A binder for this site on the deazaflavin-dependent nitroreductase of Mycobacteroides faces a mixed chemical problem. It must cover aromatic and aliphatic side chains along a helical stretch while accommodating the charged groups and polar backbone nearby, which are costly to bury without partners.

Target sequence: MPRGVGVLTTIGRKSGSPRVTYVKAVRDGDRAYLAAITGRHTLWVKNIQANPQVSLRLTDGTYSGAARPIAPGDPVYDAARERFCGVIHPFDYVENMFHRKGLPSRRKIIELHRAWFEGGAPLVVELDTRA

Starting binder, which is the initial reference: SLRDLLKFIEAMKFLKKLIKFIKKVVKKVKEMLKDKSLSKKKREELEDVAKQLEKFLKQIDSGDIDSKDIFAQFMRNQKQIAEFPEAFIDQQ

Co-folded model of the target and the binder:
């Protein structure tokens, strides 16, 4: 799995069946930070609101966990935003060229990810790291 | 299944194009680095771009990146951007 990319599995709120989605995922210890680029109406965000139990495939393995949306008043929001925007991987340089004109840069990547986090629906996943 | 095979073939075609595109960008950046008038800051920025893109190419070569995952990620994020950004490569 590319660094900075995660595979999120949620439980479909109508079907009860697993739903698989590719996301930007940034790990921070026993947590991972996500953002739904298109906001709170995103299907997998709605699934999480109905059932917070998720599976998240990261570079170093697949973890179960509990996901929840976060907002600026949440104690974890600032740290989540800083980590989500500041953790940069080779894939982010490639991806940036498809979202901003010209050559990529650390600054452009931070700007893009901040726009996604602040303009979309940010989430935190509390990972079960004992499994 | 036939559907899974078609998705794999499409992902491999995309990956081949992506690799070619990235190699063109690296080549262009290395040409830009020959400019003696570059500021220290700009030179470091260009060196970082080449370094990171080459790391990505190595990740593909090592098999750390599944072609299906790359294709799915780009197509999902690219639904508003339908084409490779070839323009900055061809700008002189």
């Amino acid at each position: 799995m590319p660094r900075g990319v995660g595979v999120l599995t949620t439980i479909g709120r109508k079907s009860g069946s697993p739903r698989v989605t590719y996301v930007k995922a940034v790990r921070d210890g026993d947590r991972a930070y996500l953002a739904a680029i298109t906001g709170r109406h995103t299907l997998w965000v709605k699934n999480i609101q109905a059932n917070p139990q998720v599976s998240l495939r990261l570079t170093d393995g697949t973890y179960s966990g509990a996901a929840r949306p976060i907002a600026p008043g949440d104690p974890v929001y600032d740290a989540a935003r800083e980590r989500f925007c500041g953790v940069i991987h080779p894939f982010d340089y490639v991806e940036n060229m498809f979202h901003r004109k010209g050559l990529p840069s650390r600054r452009k990547i931070i700007e893009l990810h901040r726009a996604w986090f602040e303009g979309g629906a940010p989430l935190v996943v509390e990972l079960d790291t004992r499994a | 299944s036939l559907r899974d095979l078609l998705k794999f073939i499409e992902a491999m075609k995309f990956l081949k194009k992506l690799i070619k595109f990235i190699k063109k960008v690296v080549k262009k950046v290395k040409e830009m680095l020959k400019d003696k008038s570059l500021s220290k800051k700009k030179r470091e920025e260009l060196e970082d771009v080449a370094k990171q893109l080459e790391k990505f190419l190595k990740q593909i070569d090592s098999g750390d990146i599944d072609s299906k995952d790359i294709f799915a990620q780009f197509m999902r994020n690219q639904k508003q951007i339908a084409e490779f950004p070839e323009a900055f490569i061809d700008q002189q």

All structures and outcomes described here are computational predictions of the interface, not measurements.

## Variant 1: p.Phe74Leu

Built from the reference, the p.Phe74Leu variant is predicted to be the weaker binder. In binder helix 3, Phe74 lies against target Phe91, Val94, Glu95 and Phe98, whereas leucine reaches only Phe91. Binder Leu53 also loses target Met97. In this pose, the smaller side chain probably leaves hydrophobic surface uncovered.

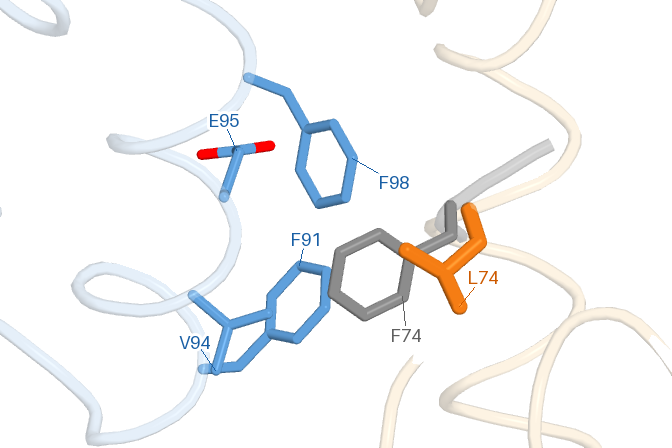
The p.Phe74Leu site with target Phe91, Val94, Glu95 and Phe98, showing the old side chain in gray, the new in orange and target residues in blue. In every panel, a dashed line is a polar contact in that particular model; the discussion ignores those that don't recur across predictions.

## Variant 2: p.Ala87Ile

Adding p.Ala87Ile should make no appreciable difference to binding. Neither residue at this position in binder helix 4 makes lasting contact with the target, so the added bulk apparently has nothing to bury.

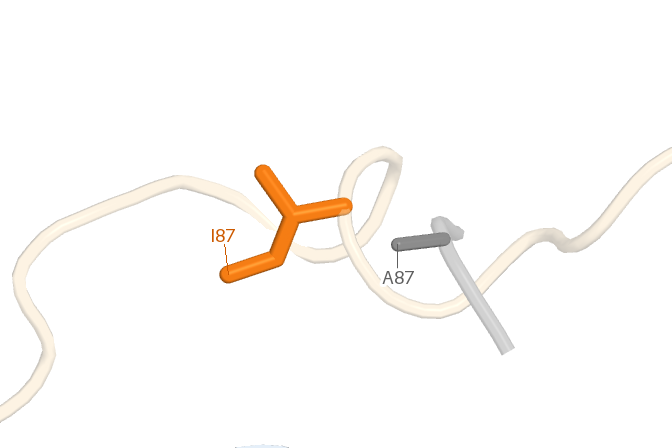
The p.Ala87Ile site, with the old binder overlaid on the new pose and no target residue close enough to draw.

## Variant 3: p.Phe84Tyr

Bearing p.Phe84Tyr, the binder is expected to hold the target less strongly. Phe84, in a binder loop, rests on target Phe98, but tyrosine meets target Thr38 instead. Binder Leu53 and Gln73 also lose target Met97 and Val5, respectively. The added hydroxyl may suit the nonpolar contact poorly.

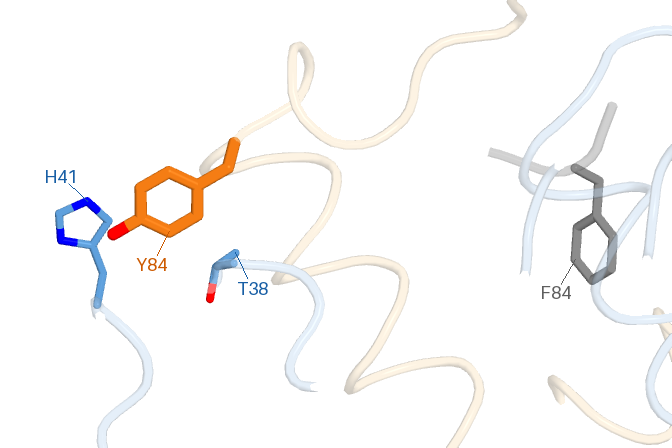
The p.Phe84Tyr site with target Thr38 and His41, the old binder overlaid on the new pose.

## Variant 4: p.Lys55Met

The complex bearing p.Lys55Met is likely tighter than the reference complex. Both side chains extend from binder helix 2 onto target Pro90, and methionine plausibly suits that nonpolar ring because it brings no charge.

The pose also shifts, which may contribute. Binder Asp66 forms a salt bridge with target Arg57, while binder Ser67 hydrogen-bonds to the backbone of target Met1 and binder Ile70 packs against that residue. Binder Asp69 and Ala72 release target Tyr22, and binder Gln73 leaves target Val5. This variant becomes the reference.

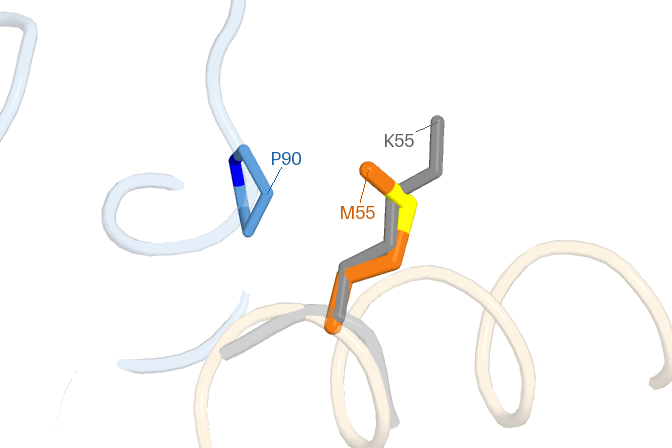
The p.Lys55Met site with target Pro90.

## Variant 5: p.Ser67Ile

The p.Ser67Ile replacement is expected to leave binding much as it is. Isoleucine, in binder helix 3, cannot keep the serine's hydrogen bond to the target Met1 backbone and finds no steady partner. As the pose moves, binder Asp69 takes over the salt bridge to target Arg57 from Asp66 and contacts target Met1, perhaps offsetting the loss.

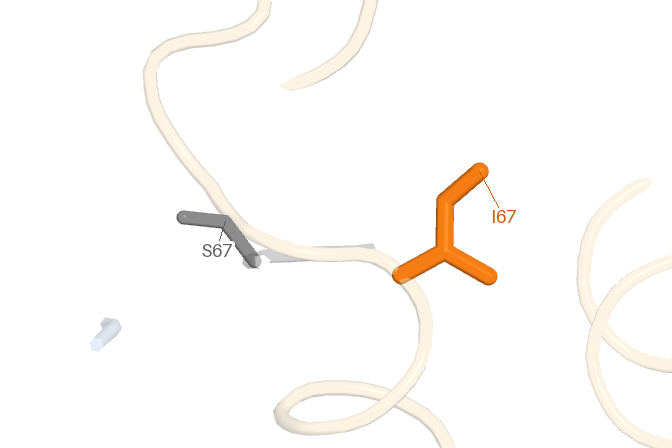
The p.Ser67Ile site, with the old binder superimposed on the new pose and no target residue within drawing range.

## Variant 6: p.Pro85Tyr

Once p.Pro85Tyr is introduced, the predicted interaction weakens greatly. Pro85, in a binder loop, sits against target Phe98, while tyrosine has no persistent target contact. In the altered pose, binder Val25 and Leu53 lose target Met97, and Leu53 also loses target Val94. Gains at target Arg57, Tyr22 and Phe91 do not compensate. Proline's rigid ring may hold the loop in a shape that supports the surrounding packing.

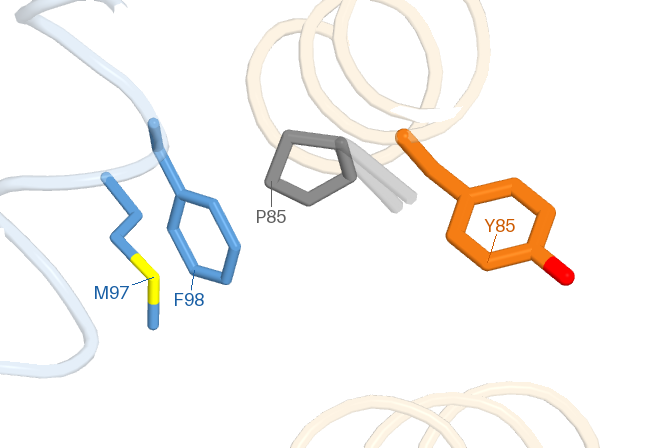
The p.Pro85Tyr site with target Met97 and Phe98.

## Variant 7: p.Gln92Asn

The p.Gln92Asn variant is modelled as neither stronger nor weaker than the reference. The binder's terminal glutamine only grazes target Gly102 and Leu103, and the shorter asparagine grazes Gly102 alone. Little seems to depend on so marginal a contact.

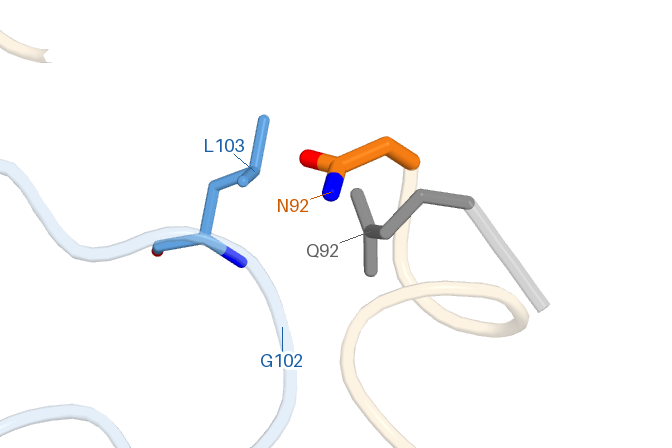
The p.Gln92Asn site with target Gly102 and Leu103.

## Variant 8: p.Phe74Trp

Adding p.Phe74Trp should leave binding about the same. In the current pose, binder Phe74 lies against target Val5, Tyr22, Val23, Lys24 and Phe91. Tryptophan keeps these neighbors and adds packing and a hydrogen bond with target Glu95. The new bond may merely repay the cost of removing water from the polar groups.

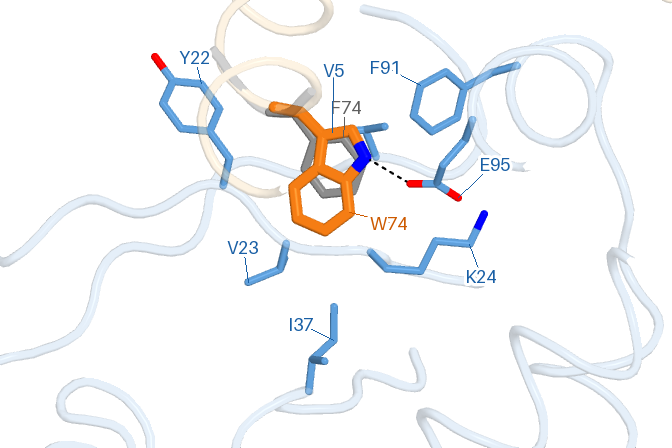
The p.Phe74Trp site with target Val5, Tyr22, Val23, Lys24, Ile37, Phe91 and Glu95.

## Variant 9: p.Phe71Tyr

With p.Phe71Tyr, the binder is predicted to bind with essentially unchanged strength. Phe71, in binder helix 3, touches target Pro2 and Phe91, but tyrosine keeps neither. The pose shifts and the salt bridge from binder Asp66 to target Arg57 breaks. New packing of binder Phe21, Ile65 and Asp69 against target Phe98, Pro2 and Met1, respectively, may balance these losses.

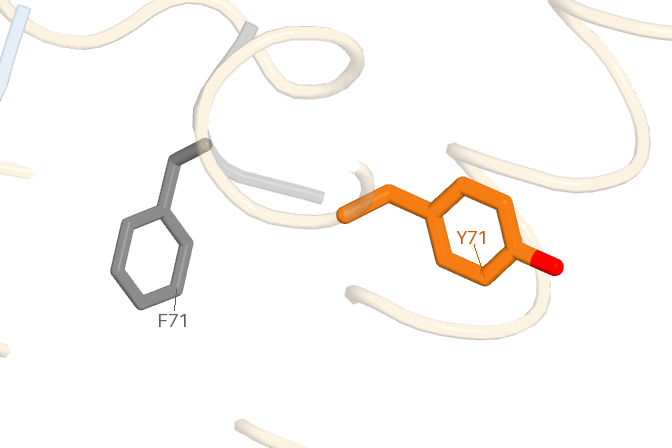
The p.Phe71Tyr site, with the old binder overlaid on the new pose and no target residue near enough to show.

## Variant 10: p.Leu18Ile

The complex bearing p.Leu18Ile is likely no tighter or looser than the reference complex. Leu18, in binder helix 1, spans target Val94 and Phe98, whereas its isomer retains only Phe98. Binder Phe71 also loses target Pro2. Keeping a nonpolar side chain against Phe98 may be sufficient here.

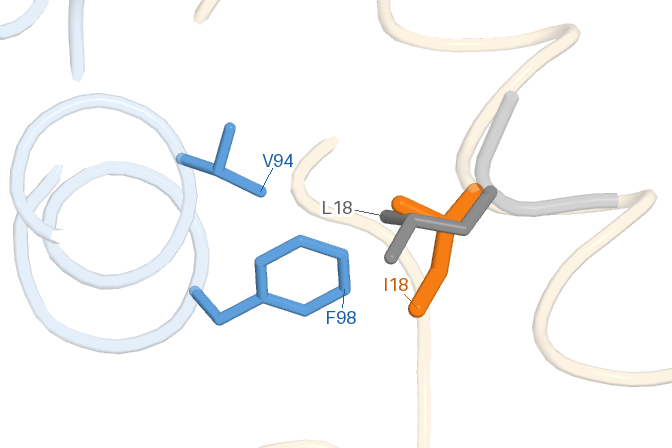
The p.Leu18Ile site with target Val94 and Phe98.

## Variant 11: p.Ile89Leu

The p.Ile89Leu replacement is expected to have little effect on binding. Neither isomer engages the target consistently from binder helix 4, so the change in branching probably goes unfelt at the interface.

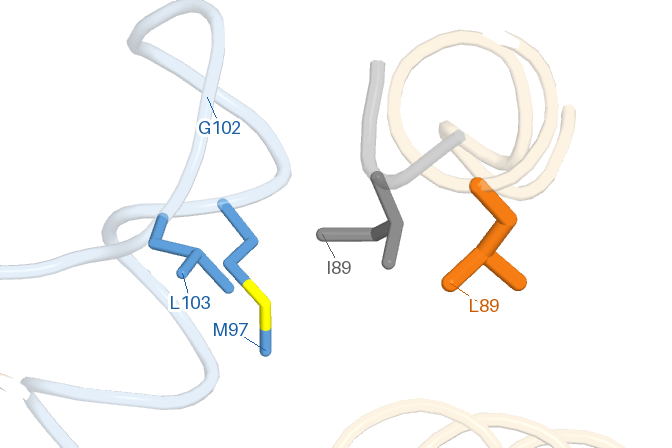
The p.Ile89Leu site with target Met97, Gly102 and Leu103.

## Variant 12: p.Phe74Met

With p.Phe74Met in place, the modelled interaction remains about as strong. Like the binder's phenylalanine, flexible methionine reaches target Val5, Tyr22, Val23, Lys24 and Phe91. An aromatic ring therefore seems unnecessary in this pose.

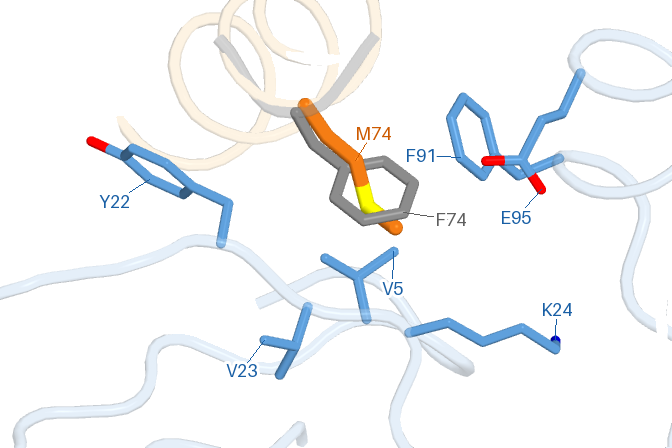
The p.Phe74Met site with target Val5, Tyr22, Val23, Lys24, Phe91 and Glu95.

## Variant 13: p.Leu18Met

The p.Leu18Met variant is predicted to bind about as well as the reference. Like isoleucine at this binder position, methionine keeps target Phe98 and gives up target Val94, suggesting that nonpolar character matters more than exact shape.

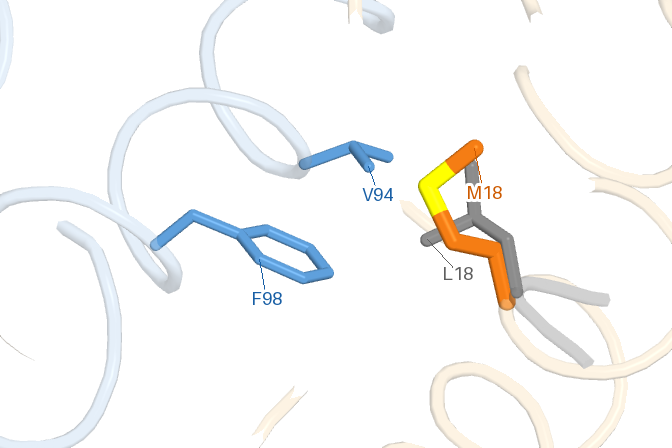
The p.Leu18Met site with target Val94 and Phe98.

## Variant 14: p.Phe74Leu

Adding p.Phe74Leu, now alongside binder Met55, should make binding tighter. Leucine gives up the phenylalanine's contacts with target Val5, Tyr22, Val23 and Lys24 and only brushes target Phe91, so its own packing does not explain the gain.

The binder instead settles differently. Its Lys68 forms a backbone hydrogen bond with target Arg57, and its Asp69 both pairs with that arginine and packs against target Val5. Binder Asp66 loses Arg57, and binder Ser67 and Ile70 leave target Met1. Leucine may permit a better seating of helix 3 in this background, although it was unfavorable in the starting binder. This variant becomes the reference.

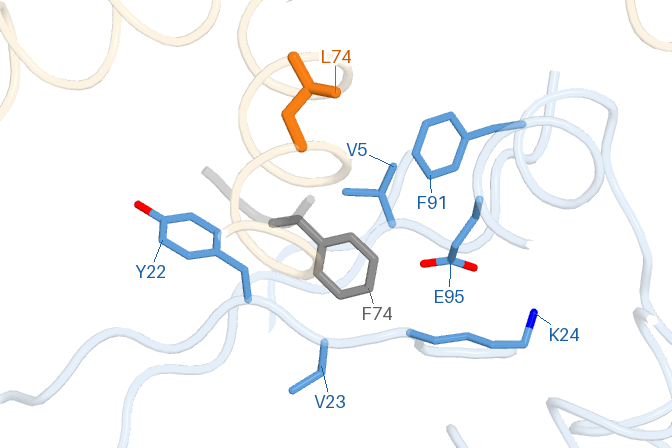
The p.Phe74Leu site with target Val5, Tyr22, Val23, Lys24, Phe91 and Glu95.

## Variant 15: p.Asp48Leu

Bearing p.Asp48Leu, the binder is predicted to bind far less strongly. Asp48, in binder helix 2, both touches and hydrogen-bonds to target Tyr93. Leucine keeps the packing but cannot accept the bond, which may help fix the binder's orientation. The pose changes, separating binder Lys68, Asp69 and Met75 from target Arg57, Val5 and Tyr22, respectively, although Asp69 picks up Tyr22.

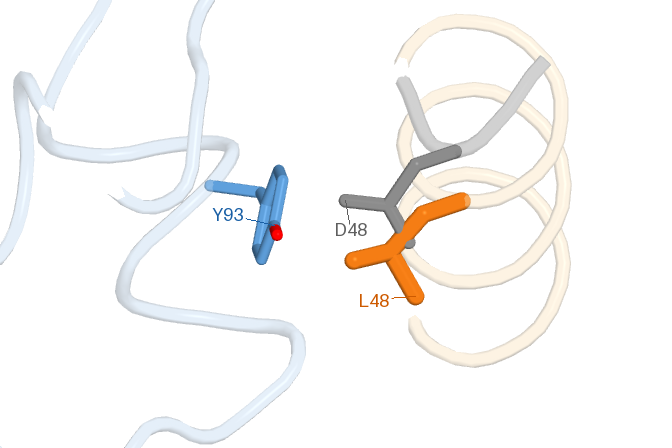
The p.Asp48Leu site with target Tyr93.

## Variant 16: p.Arg76Tyr

The complex bearing p.Arg76Tyr is likely looser than the reference complex. From binder helix 3, Arg76 forms salt bridges with target Asp92 and Glu95, hydrogen-bonds to the backbone of target Gly4 and Val23, and lies along target Tyr22, Val23 and Lys24. Tyrosine makes no stable contact, presumably because this acidic site favors a long, positively charged donor. The pose shifts, and binder Lys68, Asp69 and Met75 lose the same contacts as in the preceding variant.

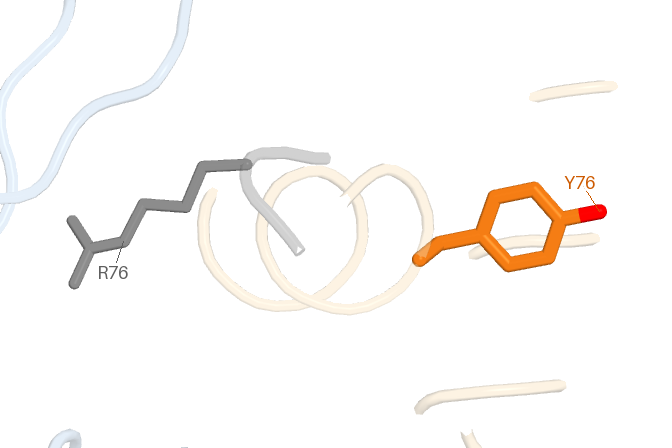
The p.Arg76Tyr site, with the old binder superimposed on the new pose and no target residue close enough to draw.

## Variant 17: p.Ala72Gly

The p.Ala72Gly replacement is expected to weaken binding. Ala72, in binder helix 3, rests on target Tyr22, which glycine scarcely reaches. Binder Asp69 gains a hydrogen bond to Tyr22 in the shifted pose, but the same contacts of binder Lys68, Asp69 and Met75 are again lost. Removing the methyl group probably costs both packing and helix stability.

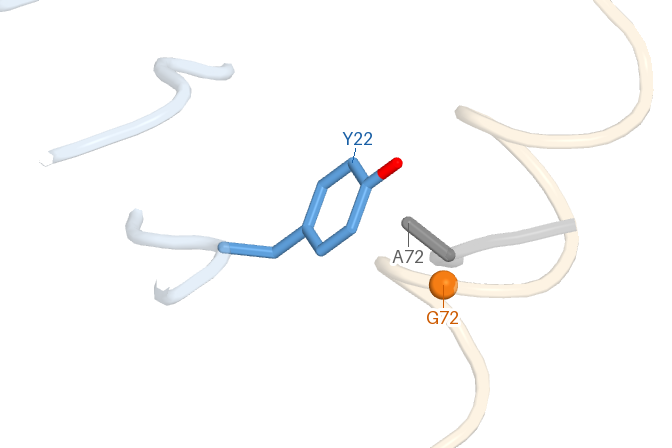
The p.Ala72Gly site with target Tyr22.

## Final design and site requirements

The best design is variant 14, which carries p.Lys55Met and p.Phe74Leu. It is predicted to bind far better than the starting binder, and its interface is modelled with confidence.

Final sequence: SLRDLLKFIEAMKFLKKLIKFIKKVVKKVKEMLKDKSLSKKKREELEDVAKQLEMFLKQIDSGDIDSKDIFAQLMRNQKQIAEFPEAFIDQQ

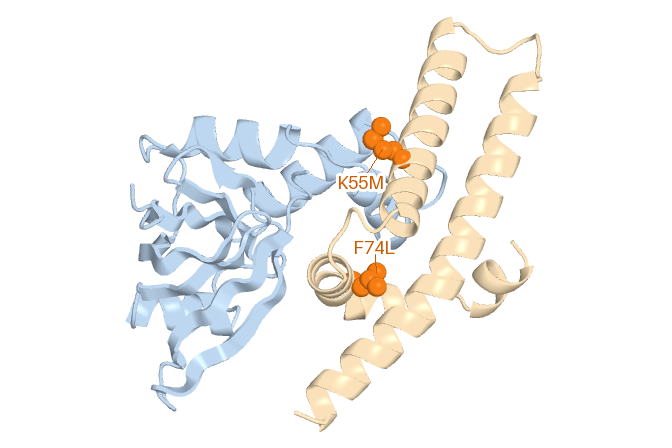
The whole final complex, with the target in pale blue, the binder in pale orange and side chains that differ from the start as orange spheres.

The predictions favor nonpolar cover over target Pro90, Phe91, Val94, Met97 and Phe98. On the binder, this means methionine over lysine at position 55, phenylalanine at 84 and a hydrophobic residue at 18, where leucine, isoleucine and methionine all serve. Phe21, Val25 and Phe56 extend this cover but are untested.

They also favor specific polar partners: binder Asp48 for target Tyr93, and binder Arg76 for target Asp92 and Glu95. Binder helix 3 is best seated with Ala72 against target Tyr22 and with Lys68 and Asp69 at target Arg57. Leucine is preferred at binder position 74, but only in the Met55 background.

The models argue against removing those polar partners, placing tyrosine at binder positions 84 or 85, where Phe84 and Pro85 do better, or putting glycine at 72. The replacements tried at peripheral binder positions 87, 89 and 92 offer no predicted gain.